The starting design is a 74-residue helical minibinder that lays two helices and its N-terminal loop against an RNA polymerase sigma-70 region 4 domain-containing protein from Chloroflexota.

Target sequence: MPNISDNTLHQLDALNNWLGAVYGEGTAFGTLLLDAGFSEAEIEQIKRQHLSEFLQAVIDLMAGYTDLSNEWRNRLMVQHYGLIDGKPVALHAIGDSVGVNEHRIRQLVKKRLDLYRDPKRQAKFQYDFAAIGRRLLDNESSSQG

Starting binder: SSARKAGKRKSQEELMETAERWLKIALARGYSRADALEKVRAAIRDMLSELSNGSESVLAHNIAVLERVLKELQ

The predicted pose of the binder on its target:
Amino acid sequence: MPNISDNTLHQLDALNNWLGAVYGEGTAFGTLLLDAGFSEAEIEQIKRQHLSEFLQAVIDLMAGYTDLSNEWRNRLMVQHYGLIDGKPVALHAIGDSVGVNEHRIRQLVKKRLDLYRDPKRQAKFQYDFAAIGRRLLDNESSSQG
Amino acid sequence: SSARKAGKRKSQEELMETAERWLKIALARGYSRADALEKVRAAIRDMLSELSNGSESVLAHNIAVLERVLKELQ
């Protein structure tokens, strides 16, 4: 059986925190996929066999929604939540690292997060999020031969 | 309100990594290499301006580093 690294599990926790911030308390990886029509067995298969690939695809999806001029702002949000490595970074630490105060980092991150709280963006993200899961499951079926 | 921090001076290695990453993104979106480099220039200049926090000397340093990086990527 493949082993899921602690780092990947921490990335899943980070995603769940981000999903809760966007969709509201109680929304997580599994509940979003259930709402999109995945079975519990399919969700478990993604977690056991494709979790790292899924998480990377979500990061890529967020970048794909972002104009190039705003990619650095997107990266601040991703870093704060710890989506890349499962290690959230406090706003003051981000500010220290780039040389601006925490208030400014907070504003930048909040603005990026608020873009996802728009109902049309929430619906599109949920659709694209589910499409990642379908793609990974389809690839699994193809490779089992 | 707290006192404003001056921005940080960036190394050539740091901006090269950023420029290469953003160039890859722009190329994947279908821009020609020349157009992609111009969009990367504009985007990094925006970031450097925002993160200079009003320090003209930090901004001037970082722009000079950016131009060296972009020359290498051409």

Every structure and outcome here is computed rather than measured, with each effect judged from how a predicted interface rates.

The binder's Trp22, on helix 1, and Asp46, Met47, Glu50 and Leu51, on helix 2, surround target Trp72. The two acids also pair with target Arg73 and Arg104, while binder Ala43 rests against target Leu68. Lysines in the binder's N-terminal loop reach the target stretch from Asp96 to Val100. Each new design makes its swaps in the best binder so far, called the incumbent.

The first design puts tyrosine in place of Asp46, which hydrogen-bonds to target Trp72 and forms a salt bridge with target Arg73. In this model, the swap appears to leave the binder far worse at binding the target. No reliable bound arrangement emerges, so there are no new contacts to inspect. A bulky, neutral ring may simply fit poorly where a small acid sat.

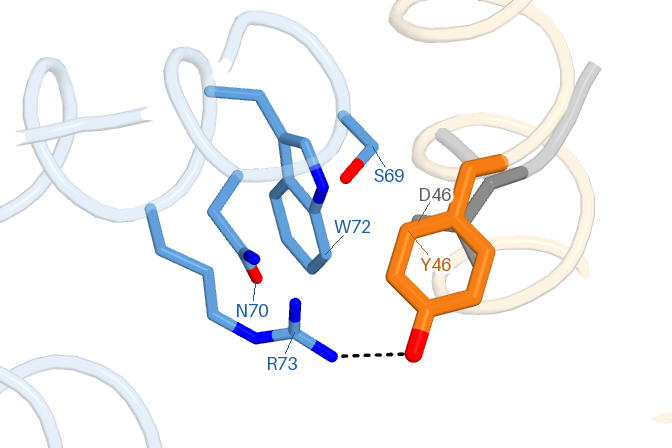
Tyrosine in place of Asp46, with the old side chain gray, the new one orange, and target Ser69, Asn70, Trp72 and Arg73 blue. Throughout, dashed lines are the polar contacts of just the one model drawn; a bond that most other predictions lack is treated as absent in the text.

Next come glutamine in place of Arg21, isoleucine in place of Val40 and proline in place of Glu50. Arg21, on helix 1, lies near the like charge of target Arg75. On helix 2, Val40 grazes target Leu68, and Glu50 engages target Trp72 and Arg104. Should the binder carry all three, its affinity is predicted to fall steeply. The model cannot place it confidently. Proline, which lacks the backbone NH that a helix uses for hydrogen bonding, is a natural suspect, though its effect is not isolated.

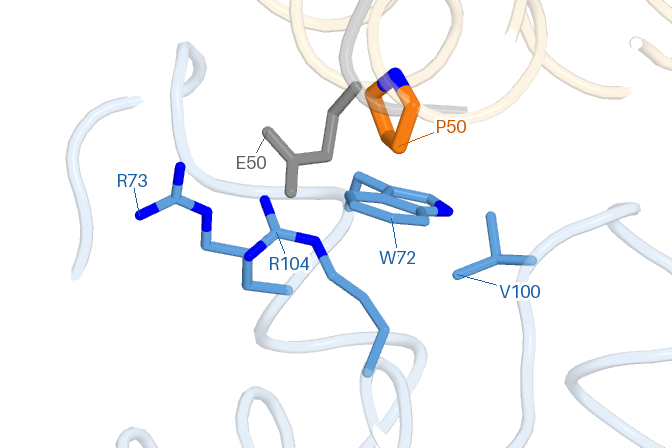
Proline in place of Glu50, beside target Trp72, Arg73, Val100 and Arg104.

Another design has asparagine in place of Gly7, a loop residue brushing target Val98 and Gly99, and glutamine in place of Glu50, the salt-bridge partner of target Arg104. This variant is predicted to bind less strongly. Its position on the target is uncertain. Asparagine restricts the loop's backbone and glutamine removes a charge, and either or both could contribute.

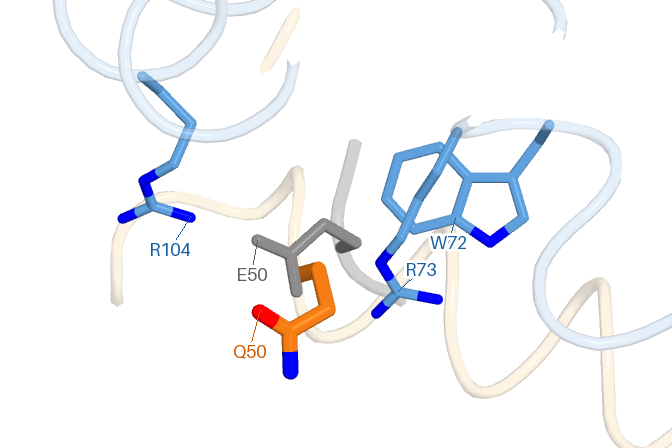
Glutamine in place of Glu50, with target Trp72, Arg73 and Arg104.

Now take tyrosine in place of Arg29 and phenylalanine in place of Met47. Arg29 reaches from helix 1 to hydrogen-bond with the target backbone at Ala63 and Thr66, while Met47 leans on target Trp72. Next to the incumbent, this variant is expected to bind far worse. No trustworthy complex results. Two rigid rings may be hard to fit into spaces held by flexible chains.

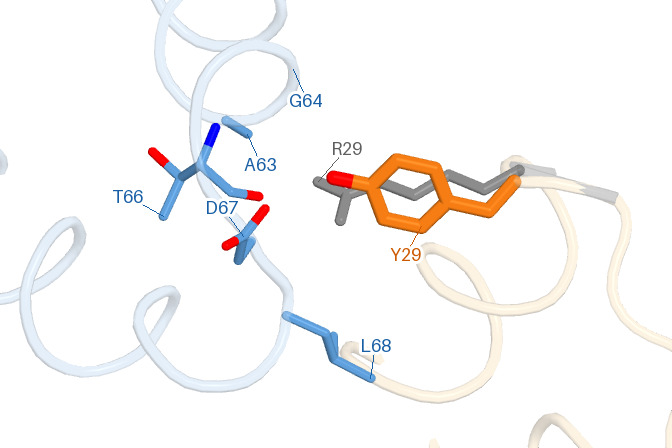
Tyrosine in place of Arg29, overlaid on the earlier design's pose near target Ala63, Gly64, Thr66, Asp67 and Leu68.

Glutamate in place of Asp46 lengthens the side chain that meets target Trp72 and Arg73 by one carbon. Predicted affinity turns out about unchanged. Glutamate makes the same hydrogen bond and salt bridge, suggesting that the site accepts either length of acid. The starting design remains the incumbent.

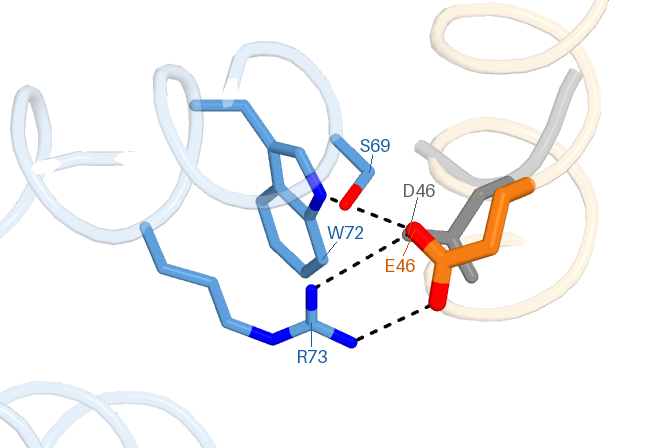
Glutamate in place of Asp46, beside target Ser69, Trp72 and Arg73.

Glutamate in place of Asp46 returns, joined by serine in place of Gly7 and leucine in place of Met47. The old residues meet the target around Trp72 and Arg73 and, lightly, at Val98 and Gly99. Relative to the incumbent, this design is predicted to bind far worse, and it finds no convincing seat. Because glutamate alone is tolerated, suspicion falls on the loss of glycine's flexibility, on leucine's branched shape, or on the combination.

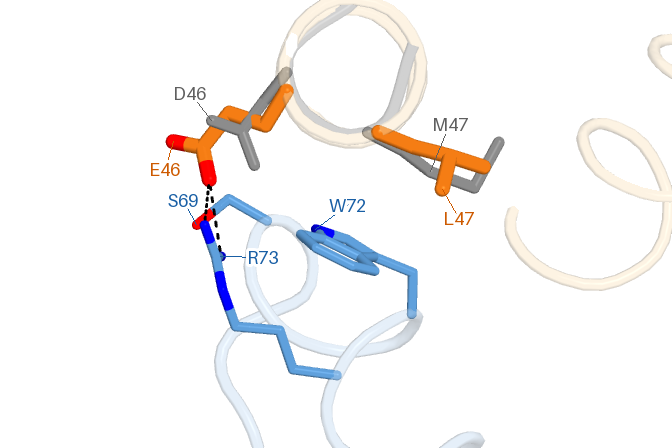
Glutamate in place of Asp46 and leucine in place of Met47, with target Ser69, Trp72 and Arg73.

On helix 1, leucine goes in place of Trp22, whose ring lies against target Glu71 and Trp72. In this model, the swap appears to leave the binder far better at binding the target. Leu22 keeps contact with Glu71 but now meets target Leu68 instead of Trp72. Binder Ile25 also settles against Leu68 as binder Ala43 leaves it, and binder Arg21 gains a salt bridge to Glu71. A smaller hydrophobic side chain seems to let helix 1 sit more snugly, bringing its neighbours into play. This design becomes the incumbent.

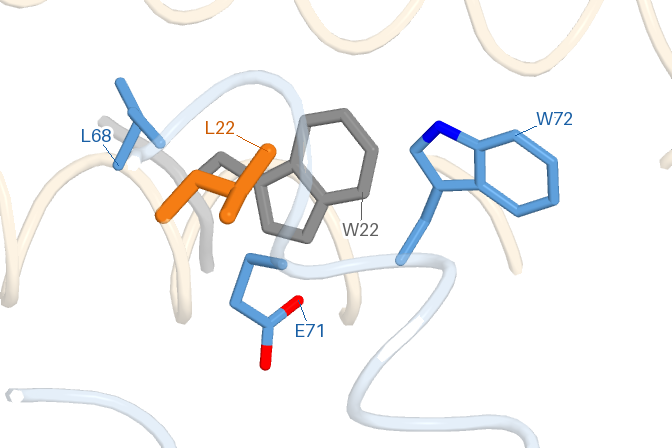
Leucine in place of Trp22, among target Leu68, Glu71 and Trp72.

The following design has proline in place of Lys10, a loop residue that skims target Val98, and glutamate in place of Ile63, which sits on helix 3 without lasting target contact. Should the binder carry both, its affinity is expected to fall. Neither new residue holds on to the target. Binder Ala43 regains target Leu68, but binder Gly7 loses a backbone hydrogen bond to target Gly99, and binder Leu51 comes away from target Trp72 and Val100. The swaps may act indirectly, by reshaping the loop or disturbing the helical bundle.

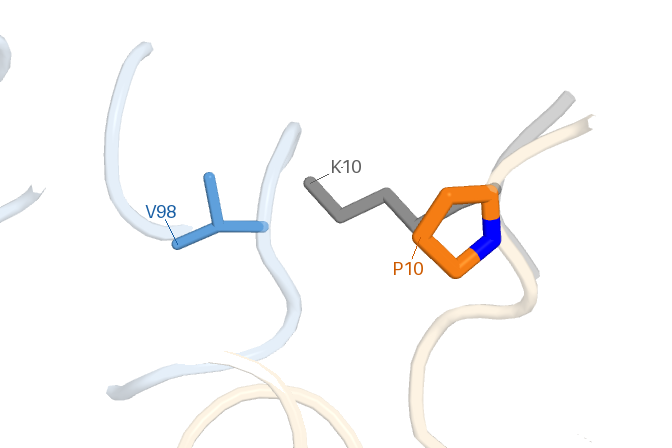
Proline in place of Lys10, near target Val98.

Next are tryptophan in place of Leu22, isoleucine in place of Met47 and tyrosine in place of Glu50. Leu22 contacts target Leu68 and Glu71, the other two flank target Trp72, and Glu50 also bonds to target Arg73 and Arg104. This variant is expected to bind much less strongly, and the model settles on no dependable complex. Undoing the helpful leucine is a likely cost, but the shares of the helix 2 swaps are unknown.

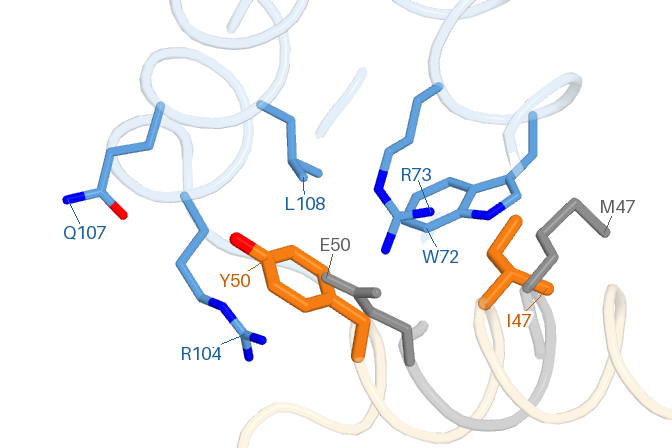
Tyrosine in place of Glu50 and isoleucine in place of Met47, with target Trp72, Arg73, Arg104, Gln107 and Leu108.

Two helix 1 swaps follow: valine in place of Thr18, which has no persistent target contact, and lysine in place of Arg29, which bonds to the target backbone at Ala63 and Thr66. Next to the incumbent, this variant is predicted to bind better. Val18 stays out of steady contact, Lys29 gives up those hydrogen bonds and merely brushes target Gly64, and binder Ala43 returns to target Leu68. The contacts do not readily explain the gain, and neither swap can be credited alone. Both are carried forward with Leu22.

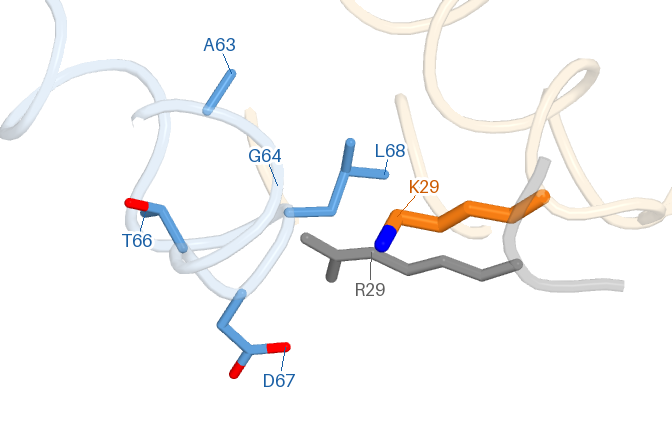
Lysine in place of Arg29, near target Ala63, Gly64, Thr66, Asp67 and Leu68.

Consider glycine in place of Arg21, valine in place of Leu22 and isoleucine in place of Leu51. On the target, the first of these old residues contacts Glu71 and Arg75, the second Leu68 and Glu71, and the third Trp72, Val98 and Val100. Computed affinity turns out far lower. Gly21 holds nothing, Val22 scarcely reaches Leu68, and Ile51 keeps only Val100. Binder Ala26, Lys29 and Lys39 replace binder Ala43 against Leu68, suggesting a shifted fit. All three new residues also favor helices less, so both packing and helix stability may suffer.

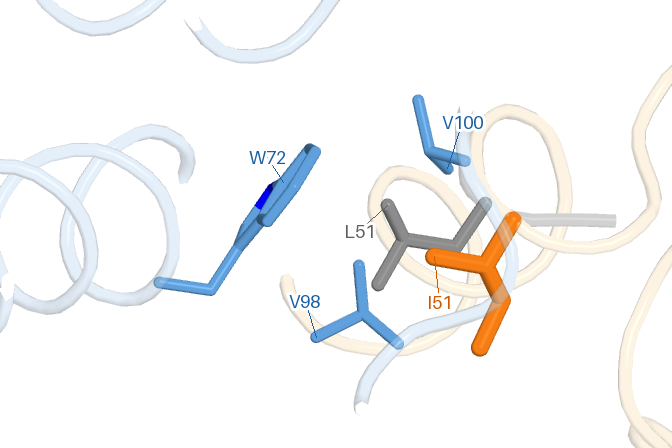
Isoleucine in place of Leu51, with target Trp72, Val98 and Val100.

Another design puts lysine in place of Arg21, the partner of target Glu71, and prolines in place of Met47 and Leu51, both of which press against target Trp72. Relative to the incumbent, it is expected to bind far worse. No credible placement is found. Prolines a turn apart would plausibly distort helix 2, although this design cannot separate their effect from the lysine's.

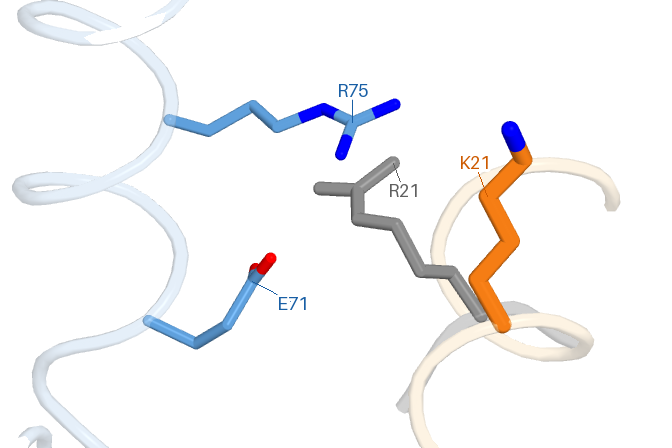
Lysine in place of Arg21, overlaid on the earlier design's pose beside target Glu71 and Arg75.

Lysine in place of Arg21 now comes alone, removing the arginine that bridges to target Glu71 and lies along target Arg75. In this model, the swap appears to leave the binder worse at binding. Lys21 only grazes those two residues, and binder Ala43 loses target Leu68. Positive charge is apparently not enough: arginine's longer reach and flat, hydrogen-bonding tip may be what secures Glu71.

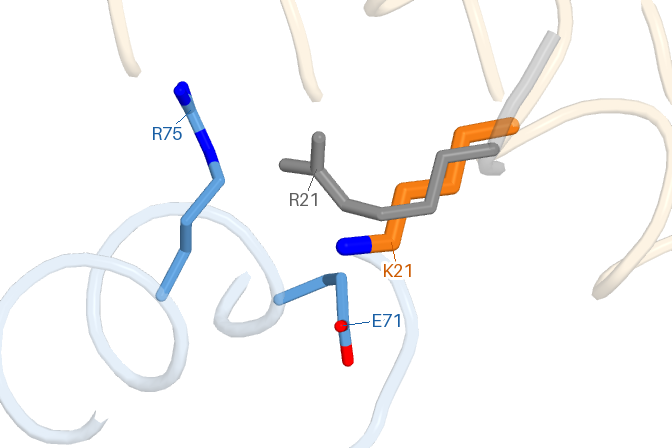
Lysine in place of Arg21, with target Glu71 and Arg75.

Leucine in place of Arg21 puts an uncharged side chain where arginine meets target Glu71 and Arg75. Should the binder carry it, its modelled affinity will fall. Leu21 rests against Arg75, but the salt bridge is gone, as is the contact between binder Ala43 and target Leu68. Any relief from like-charge repulsion seems too small to repay the lost polar link.

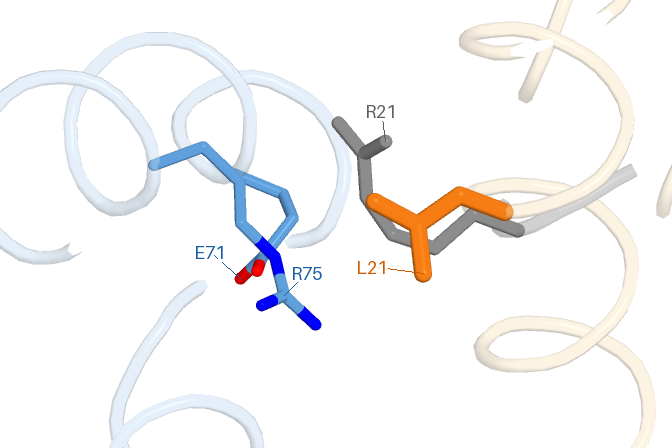
Leucine in place of Arg21, beside target Glu71 and Arg75.

In the N-terminal loop come serine in place of Lys5, leucine in place of Ala6 and threonine in place of Lys8. Lys5 forms a salt bridge with target Asp96 and lies over target Gly99 and Val100, Ala6 skims Gly99, and Lys8 leans on target Val98. This variant is predicted to bind less strongly. All three new residues converge on Gly99: Ser5 faintly, Leu6 through a backbone hydrogen bond, and Thr8 by packing. Binder Ala26 picks up target Leu68. These gains may not offset the loss of the lysines' broader grip.

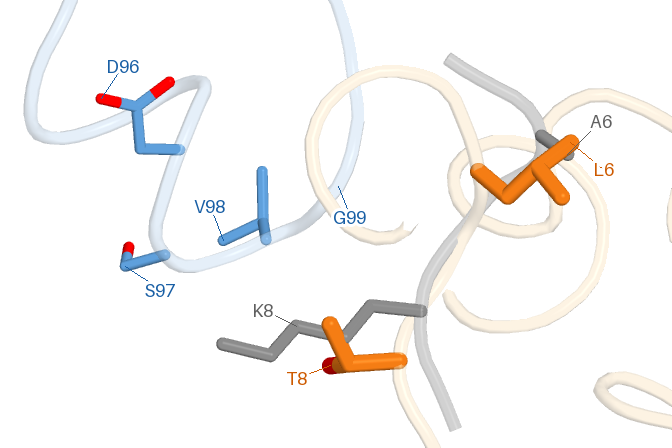
Threonine in place of Lys8 and leucine in place of Ala6, along target Asp96, Ser97, Val98 and Gly99.

Phenylalanine in place of Lys5 and histidine in place of Arg21 change the residues that form salt bridges with target Asp96 and Glu71, respectively. Next to the incumbent, this variant is predicted to bind about equally well. Phe5 covers target Gly99, Val100 and Asn101, while His21 sits against Glu71 and hydrogen-bonds to it. Target Leu68 trades binder Ala43 for Ala26. Added packing and a retained polar link may compensate for the missing salt bridges. Neither swap is kept.

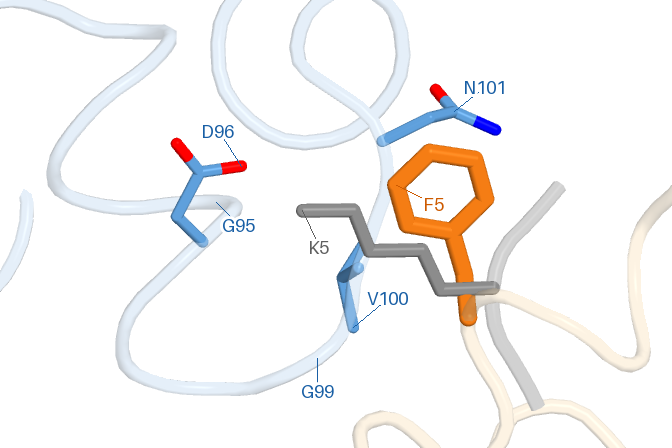
Phenylalanine in place of Lys5, near target Gly95, Asp96, Gly99, Val100 and Asn101.

Then come leucine in place of Gly7, leucine in place of Arg21 and arginine in place of Glu50. Gly7 shares a backbone hydrogen bond with target Gly99, Arg21 pairs with target Glu71, and Glu50 lies on target Trp72 while pairing with target Arg73 and Arg104. Predicted affinity turns out far lower, with no well-defined complex. Leu21 is already unfavorable alone, and an arginine facing two target arginines plausibly adds repulsion and crowding.

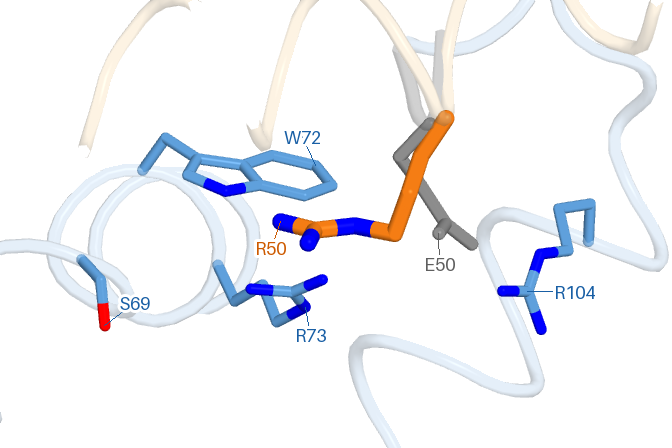
Arginine in place of Glu50, overlaid on the earlier design's pose with target Ser69, Trp72, Arg73 and Arg104.

A further design has phenylalanine in place of Lys10, glutamate in place of Asp46 and alanine in place of Glu50. Lys10 brushes target Ser97 and Val98, both old acids engage target Trp72 and Arg73, and Glu50 also pairs with target Arg104. Relative to the incumbent, this design is predicted to bind better. Phe10 makes the same faint contacts as lysine, and Glu46 only skims target Ser69 and Arg73. Ala50 still meets Trp72 and has a backbone hydrogen bond to Arg104. Elsewhere, binder Arg21 adds packing against target Glu71, and binder Asn53 hydrogen-bonds to the backbone of target Gly99. The helix 2 salt bridges thus seem dispensable here, perhaps because the binder settles more closely. No one swap earns the credit, and all three are carried forward.

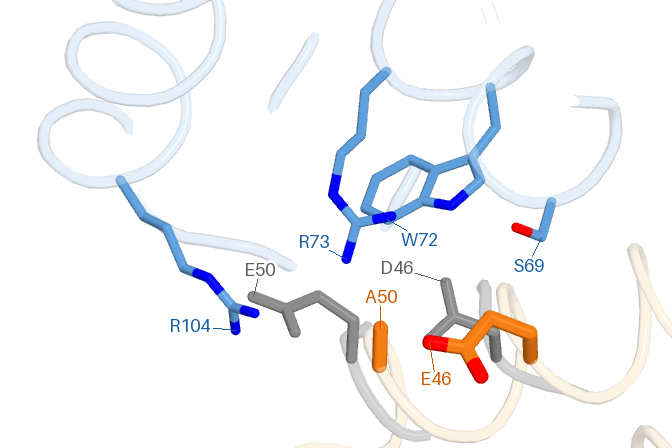
Alanine in place of Glu50 and glutamate in place of Asp46, with target Ser69, Trp72, Arg73 and Arg104.

Leucine in place of Phe10 removes the ring that lightly touches target Ser97 and Val98. In this model, the swap appears to leave the binder worse at binding the target. Leu10 makes no lasting contact, and binder Ala50 loses its backbone hydrogen bond to target Arg104. The ring may help position the loop and helix 2, since its faint direct contacts hardly explain the difference.

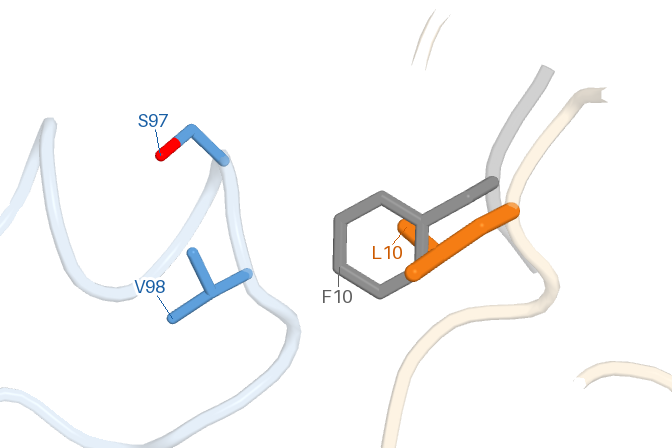
Leucine in place of Phe10, near target Ser97 and Val98.

The best design overall carries Phe10, Val18, Leu22, Lys29, Glu46 and Ala50. It is predicted to bind far better than the start, and its interface is modelled with confidence.

Final binder: SSARKAGKRFSQEELMEVAERLLKIALAKGYSRADALEKVRAAIREMLSALSNGSESVLAHNIAVLERVLKELQ

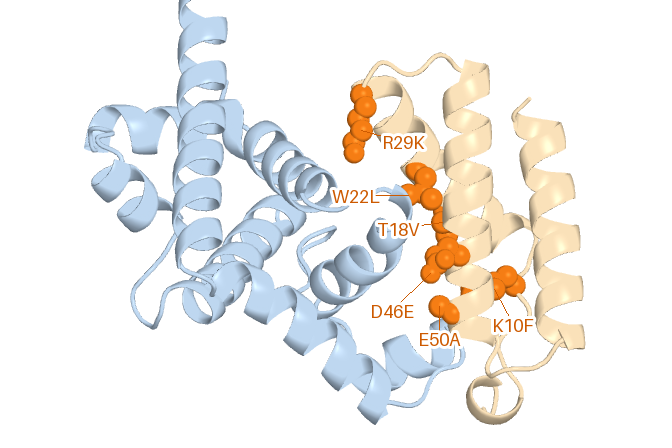
The whole final complex, with the target pale blue, the binder pale orange and the side chains that differ from the start as orange spheres.

The predictions favor a binder that covers target Leu68 and Trp72 with hydrophobic side chains of modest size. Binder Leu22, Ile25 and Ala43 serve Leu68, and leucine rather than tryptophan at position 22 is the clearest single gain. Binder Met47, Ala50 and Leu51 serve Trp72. Binder position 21 does best with a side chain that can hydrogen-bond to target Glu71, meaning arginine or possibly histidine, rather than lysine or leucine.

Around this centre, the favored design holds the target through its loops: binder Arg4 pairs with target Asp96, binder Lys8 lies on target Ser97 and Val98, and binder Asn53 bonds to target Gly99. Phenylalanine is preferred to leucine at binder position 10, and either acid is tolerated at 46. The predictions disfavor tyrosine at 46. Less certainly, because these swaps always come with others, they also disfavor prolines in helix 2, large residues at 50, and replacing binder Gly7, Met47 or Leu51.